# Nanobody variants at the interface with a HIT family protein

The target was a HIT family protein from the Terrabacteria group, possibly a single domain of it.

Target sequence: MNDCIFCKIIKGDIPSYTVYENDDVKAFLDTNPNADGHVLVVPKTHYENLFDTPDEMLTKMIDTIKTEIYPLLKEKLHVDGLTICQNNFHGQEVKHFHIHLIPRYKQDAFKCTFDESQVHPVADTYEKLKD

Starting nanobody, numbered sequentially rather than by an antibody scheme: QVQLVESGGGLVQPGGSLRLSCAASGFSITSFYLTWVRQAPGKGPEWIADIFGDEPRIRDDSTKGRFTISRDNAKNTLYLQMTSLKPEDTALYYCTAIGLGGGIFAPYKDYRGPGTQVTVSS

All structures and outcomes described here were predicted computationally, and none was measured in an experiment.

## The binder's CDR loops

The CDR3 substitution p.Tyr108Glu came out behind the starting design in the prediction. It exchanged an aromatic ring for a smaller, negatively charged side chain. Neither the start nor the variant could be placed reliably on the target, so contacts could not explain the difference.

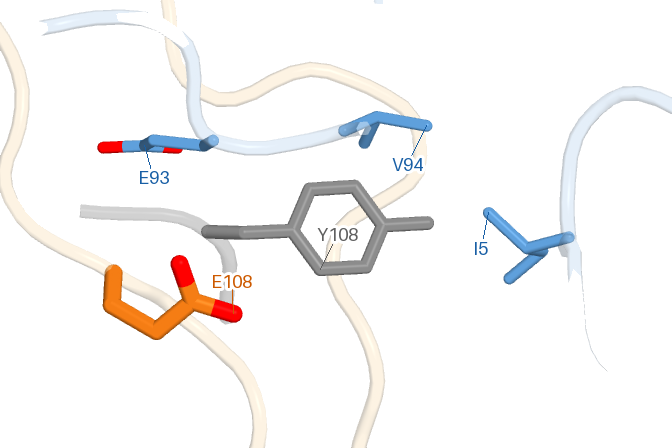
The p.Tyr108Glu substitution with target Ile5, Glu93 and Val94, showing the old side chain in gray, the new one in orange and target residues in blue. The close-ups each come from a single predicted structure, whose polar contacts are dashed; the text goes by what most predictions agree on, which may be fewer bonds.

In CDR2, p.Phe52Tyr was predicted to be harmful. The ring was retained and gained a hydroxyl, which generally needs water or a hydrogen-bond partner. With the binding mode still uncertain, the model did not show whether that need was the cause.

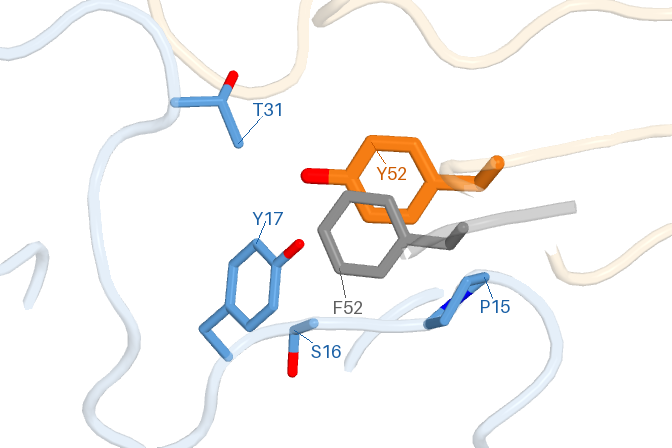
The p.Phe52Tyr substitution with target Pro15, Ser16, Tyr17 and Thr31.

The CDR3 variant p.Gly99Asn finished about level with the start and was not kept. Putting a polar amide in place of a flexible glycine left the position of the nanobody unresolved.

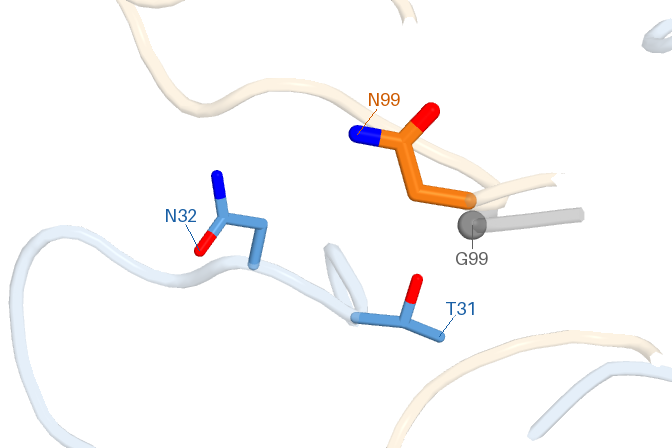
The p.Gly99Asn substitution with target Thr31 and Asn32.

Further along CDR3, p.Gly103Ile fell behind in the prediction. Isoleucine is bulky and branched near the backbone, so it may have restricted the shapes available to the loop, although there was no dependable complex to confirm this.

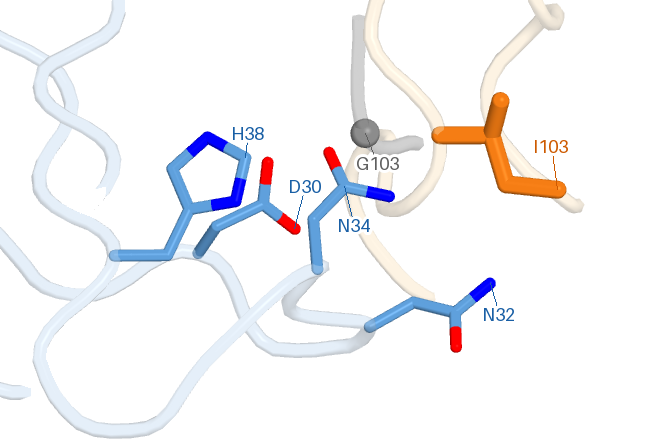
The p.Gly103Ile substitution with target Asp30, Asn32, Asn34 and His38.

The CDR1 substitution p.Tyr33Ile was predicted to be harmful. It kept hydrophobic character but gave up the flat ring and its hydroxyl. The modelled placement was too uncertain to say which feature mattered.

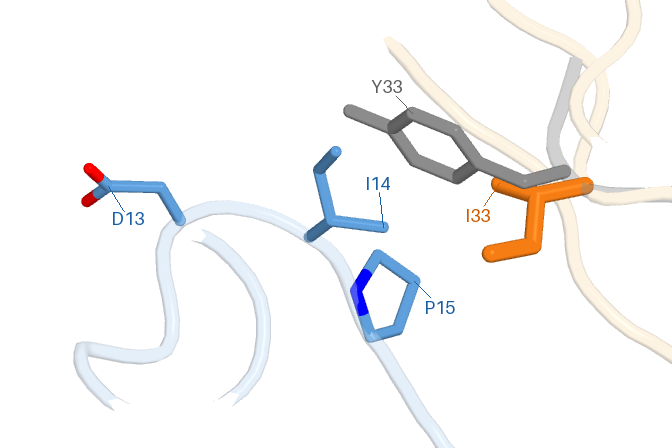
The p.Tyr33Ile substitution with target Asp13, Ile14 and Pro15.

The double variant p.Gly101Met + p.Tyr108Lys came out behind the start. It added bulk at one CDR3 position and traded a ring for a positive charge at another. No reliable contacts emerged, and the effects of the two substitutions could not be separated. The starting sequence remained the best design so far.

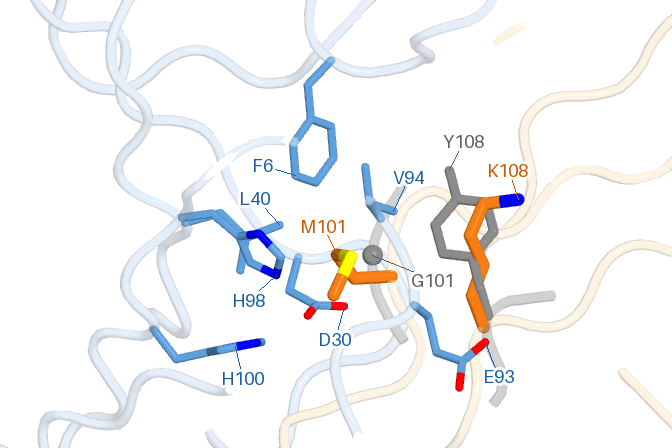
The p.Gly101Met + p.Tyr108Lys substitutions with target Phe6, Asp30, Leu40, Glu93, Val94, His98 and His100.

## CDR1 and CDR3 around target Thr31 and Asn32

In CDR1, p.Ser31Asn was predicted to be helpful and was carried forward. The nanobody now adopted a credible position on the target, with binder Asn31 resting against target Thr31. Asparagine reaches further than serine while remaining polar, which may have suited the partly polar threonine in this target loop.

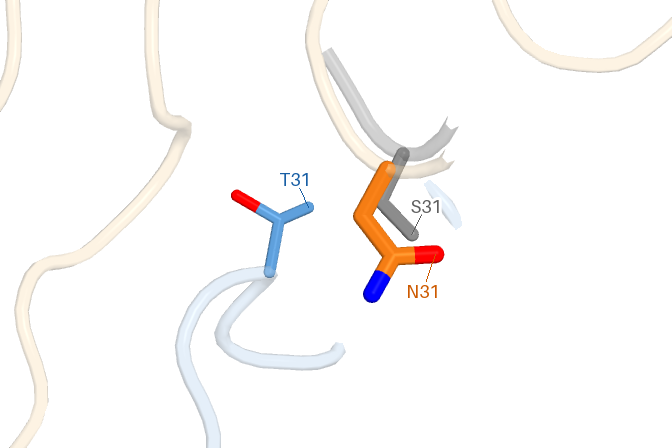
The p.Ser31Asn substitution with target Thr31.

Made alone on this new background, p.Gly101Met came out far behind in the prediction. Binder Gly101 in CDR3 had only grazed target Asp30, Thr31, Asn32 and Leu40, and with methionine the complex lost its defined arrangement. The glycine probably lay where there was little room for a long side chain. Light contact therefore did not mean that there was a cavity to fill.

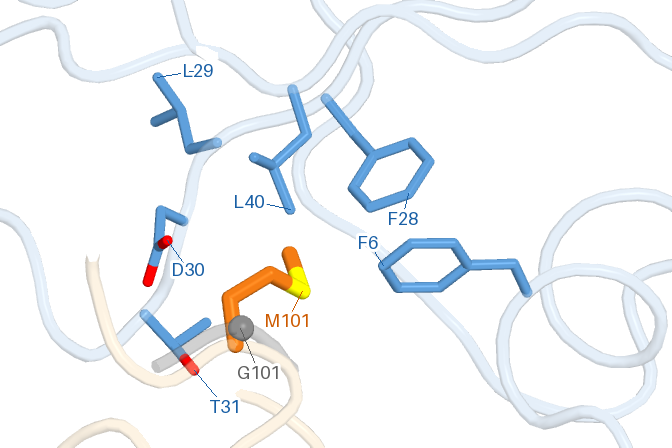
The p.Gly101Met substitution with target Phe6, Phe28, Leu29, Asp30, Thr31 and Leu40.

The CDR3 variant p.Ala106Gly came out ahead and became the best design so far. Alanine had brushed target Asn32 and Glu93, whereas glycine kept only the faint contact with Glu93. The gain appeared nearby, where binder Tyr108 now lay against target Glu93 and hydrogen-bonded to it through its own backbone. Removing the methyl group may have let this stretch of the loop settle more favorably.

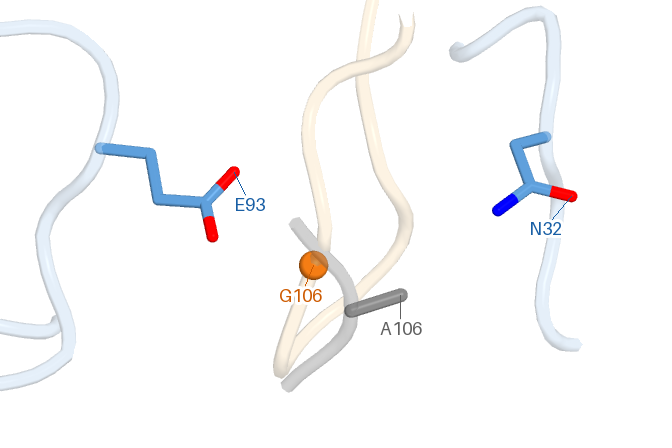
The p.Ala106Gly substitution with target Asn32 and Glu93.

## CDR2 and CDR3 against the target's loops and strands

The pair p.Phe52Leu + p.Ile104Leu was predicted to be helpful, and both substitutions were kept. In CDR2, Leu52 preserved the phenylalanine's packing against target Pro15, Ser16 and Tyr17 but no longer reached Thr31. Nearby, the backbone of binder Gly53 gained a hydrogen bond to target Tyr17, and binder Arg57 came to rest against target Pro15.

In CDR3, Leu104 retained the hydrogen bonds from its backbone to target Asn34 and Asn87. Its side chain still met target Cys85 and Ile102, but exchanged packing against the loop residue Asn34 for the strand residue His100. A smaller residue at 52 may have let CDR2 approach more closely, and different branching at 104 may have fitted the strands better. Neither substitution was tested alone, so the credit belonged to the pair.

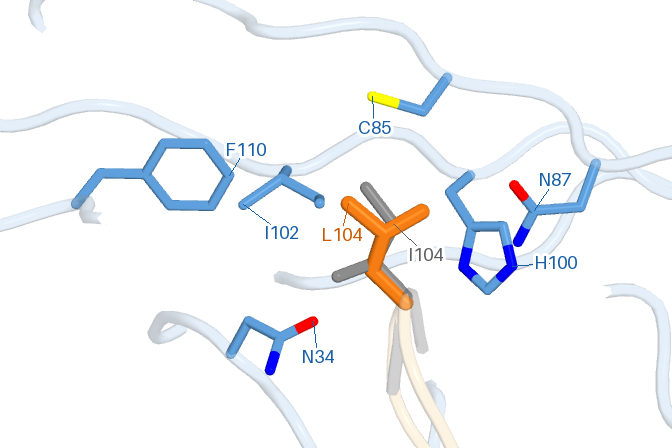
The p.Ile104Leu substitution with target Asn34, Cys85, Asn87, His100, Ile102 and Phe110.

With p.Tyr108Arg, the nanobody fell behind the best design so far in the prediction. Arginine kept the contact with target Ile5 but lost both the packing and the backbone hydrogen bond with target Glu93, despite their opposite charges. Binder Phe105 gained contact with target Phe110, yet the backbones of binder Leu100, Gly102 and Gly103 lost hydrogen bonds to target Thr31, Asn32 and Asp30, respectively. The ring may thus have helped to position much of CDR3, a reading consistent with the earlier setbacks involving glutamate and lysine here.

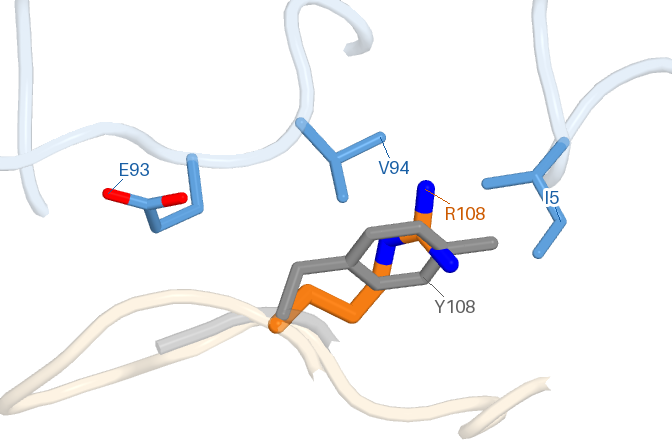
The p.Tyr108Arg substitution with target Ile5, Glu93 and Val94.

The CDR2 substitution p.Arg57Trp was predicted to be harmful. Both side chains lay against target Pro15, but only arginine hydrogen-bonded to the backbone of target Gly12 and Asp13. Its long reach and multiple donor groups probably suited the carbonyls of this loop in a way that the rigid indole could not.

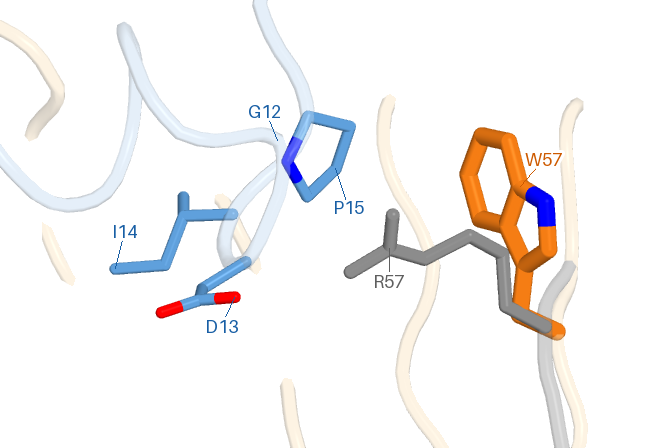
The p.Arg57Trp substitution with target Gly12, Asp13, Ile14 and Pro15.

## CDR3 and the target's N-terminal helix

The prediction placed p.Leu100Asp far behind the best design so far. Binder Leu100 had nestled among target Ile5, Ile9, Ile14 and Thr31, with its backbone hydrogen-bonded to Thr31. With aspartate, no trustworthy binding mode remained. The likely reason was the cost of placing a short, charged side chain against a hydrophobic patch.

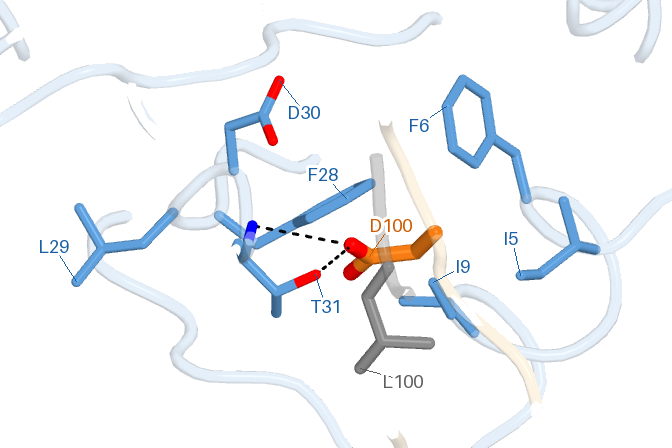
The p.Leu100Asp substitution with target Ile5, Phe6, Ile9, Phe28, Leu29, Asp30 and Thr31.

The substitution p.Tyr108Phe was predicted to be harmless but offered no advantage, so tyrosine stayed. Phenylalanine preserved the packing and backbone hydrogen bond with target Glu93, and met target Phe6 and Val94 in place of Ile5. This suggested that the aromatic ring mattered more than the hydroxyl.

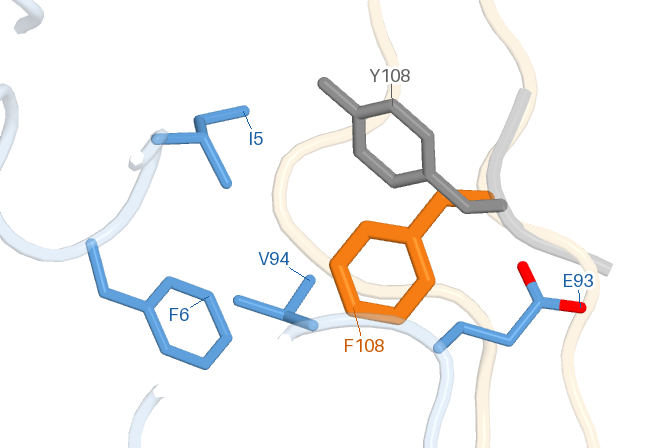
The p.Tyr108Phe substitution with target Ile5, Phe6, Glu93 and Val94.

The double variant p.Leu100Met + p.Leu104Ser was predicted to be very harmful. Binder Met100 kept target Ile9, Ile14 and Thr31 as neighbors but shifted from Ile5 toward Pro15 and Ser16. Binder Ser104 added a hydrogen bond to target Asn34 and still met His100, but lost Cys85 and Ile102. Backbone hydrogen bonds survived at both positions, so poorer hydrophobic packing was a plausible cause, although neither substitution could be blamed alone.

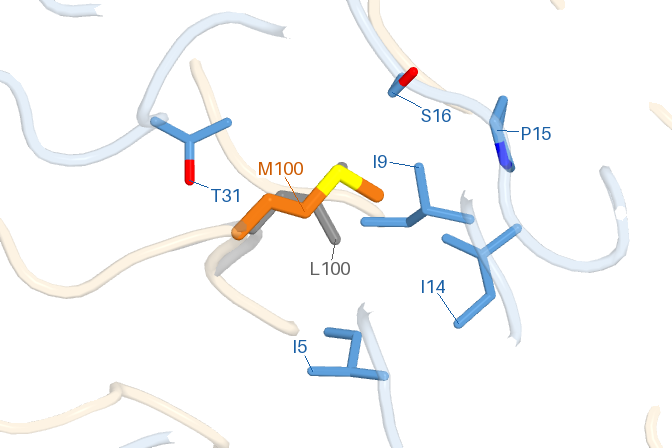
The p.Leu100Met substitution with target Ile5, Ile9, Ile14, Pro15, Ser16 and Thr31.

## The whole interface

The best design overall carried p.Ser31Asn + p.Phe52Leu + p.Ile104Leu + p.Ala106Gly. It came out far ahead of the start in the prediction, and its interface was modelled with moderate confidence.

Final sequence: QVQLVESGGGLVQPGGSLRLSCAASGFSITNFYLTWVRQAPGKGPEWIADILGDEPRIRDDSTKGRFTISRDNAKNTLYLQMTSLKPEDTALYYCTAIGLGGGLFGPYKDYRGPGTQVTVSS

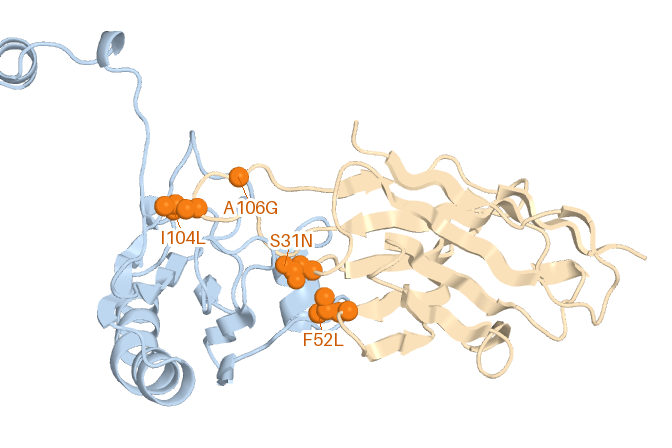
The final complex, with the target in pale blue, the binder in pale orange and the side chains that differ from the start as orange spheres.

In CDR3, the predictions favored hydrophobic anchors on either side of a run of glycines. Binder Leu100 covered target Ile5, Ile9 and Ile14, while binder Leu104 met target Cys85, His100 and Ile102, and binder Phe105 lay against target Cys112. The backbone of this segment hydrogen-bonded to target Asp30, Thr31, Asn32, Asn34 and Asn87. Glycine was preferred at binder positions 101, 103 and 106, and an aromatic ring, either tyrosine or phenylalanine, at 108 beside target Glu93.

In CDR1, the favored residues were the polar Asn31, which in the final model hydrogen-bonded to the backbone of target Thr31, and the aromatic Tyr33, against target Ile14 and Pro15. CDR2 followed the same target loop. Binder Leu52, favored together with Leu104, lay along target Pro15 to Tyr17, while binder Arg57 and the unvaried Arg59 hydrogen-bonded to the target backbone around Asp13.

The predictions argued against bulky side chains at binder positions 101 and 103, aspartate at 100, charged residues at 108, isoleucine at 33, tyrosine at 52, tryptophan at 57, and methionine at 100 combined with serine at 104. Overall, they favored nonpolar side chains on the target's hydrophobic patches, hydrogen-bond donors along its exposed backbone, and a CDR3 slim enough to lie close to the surface.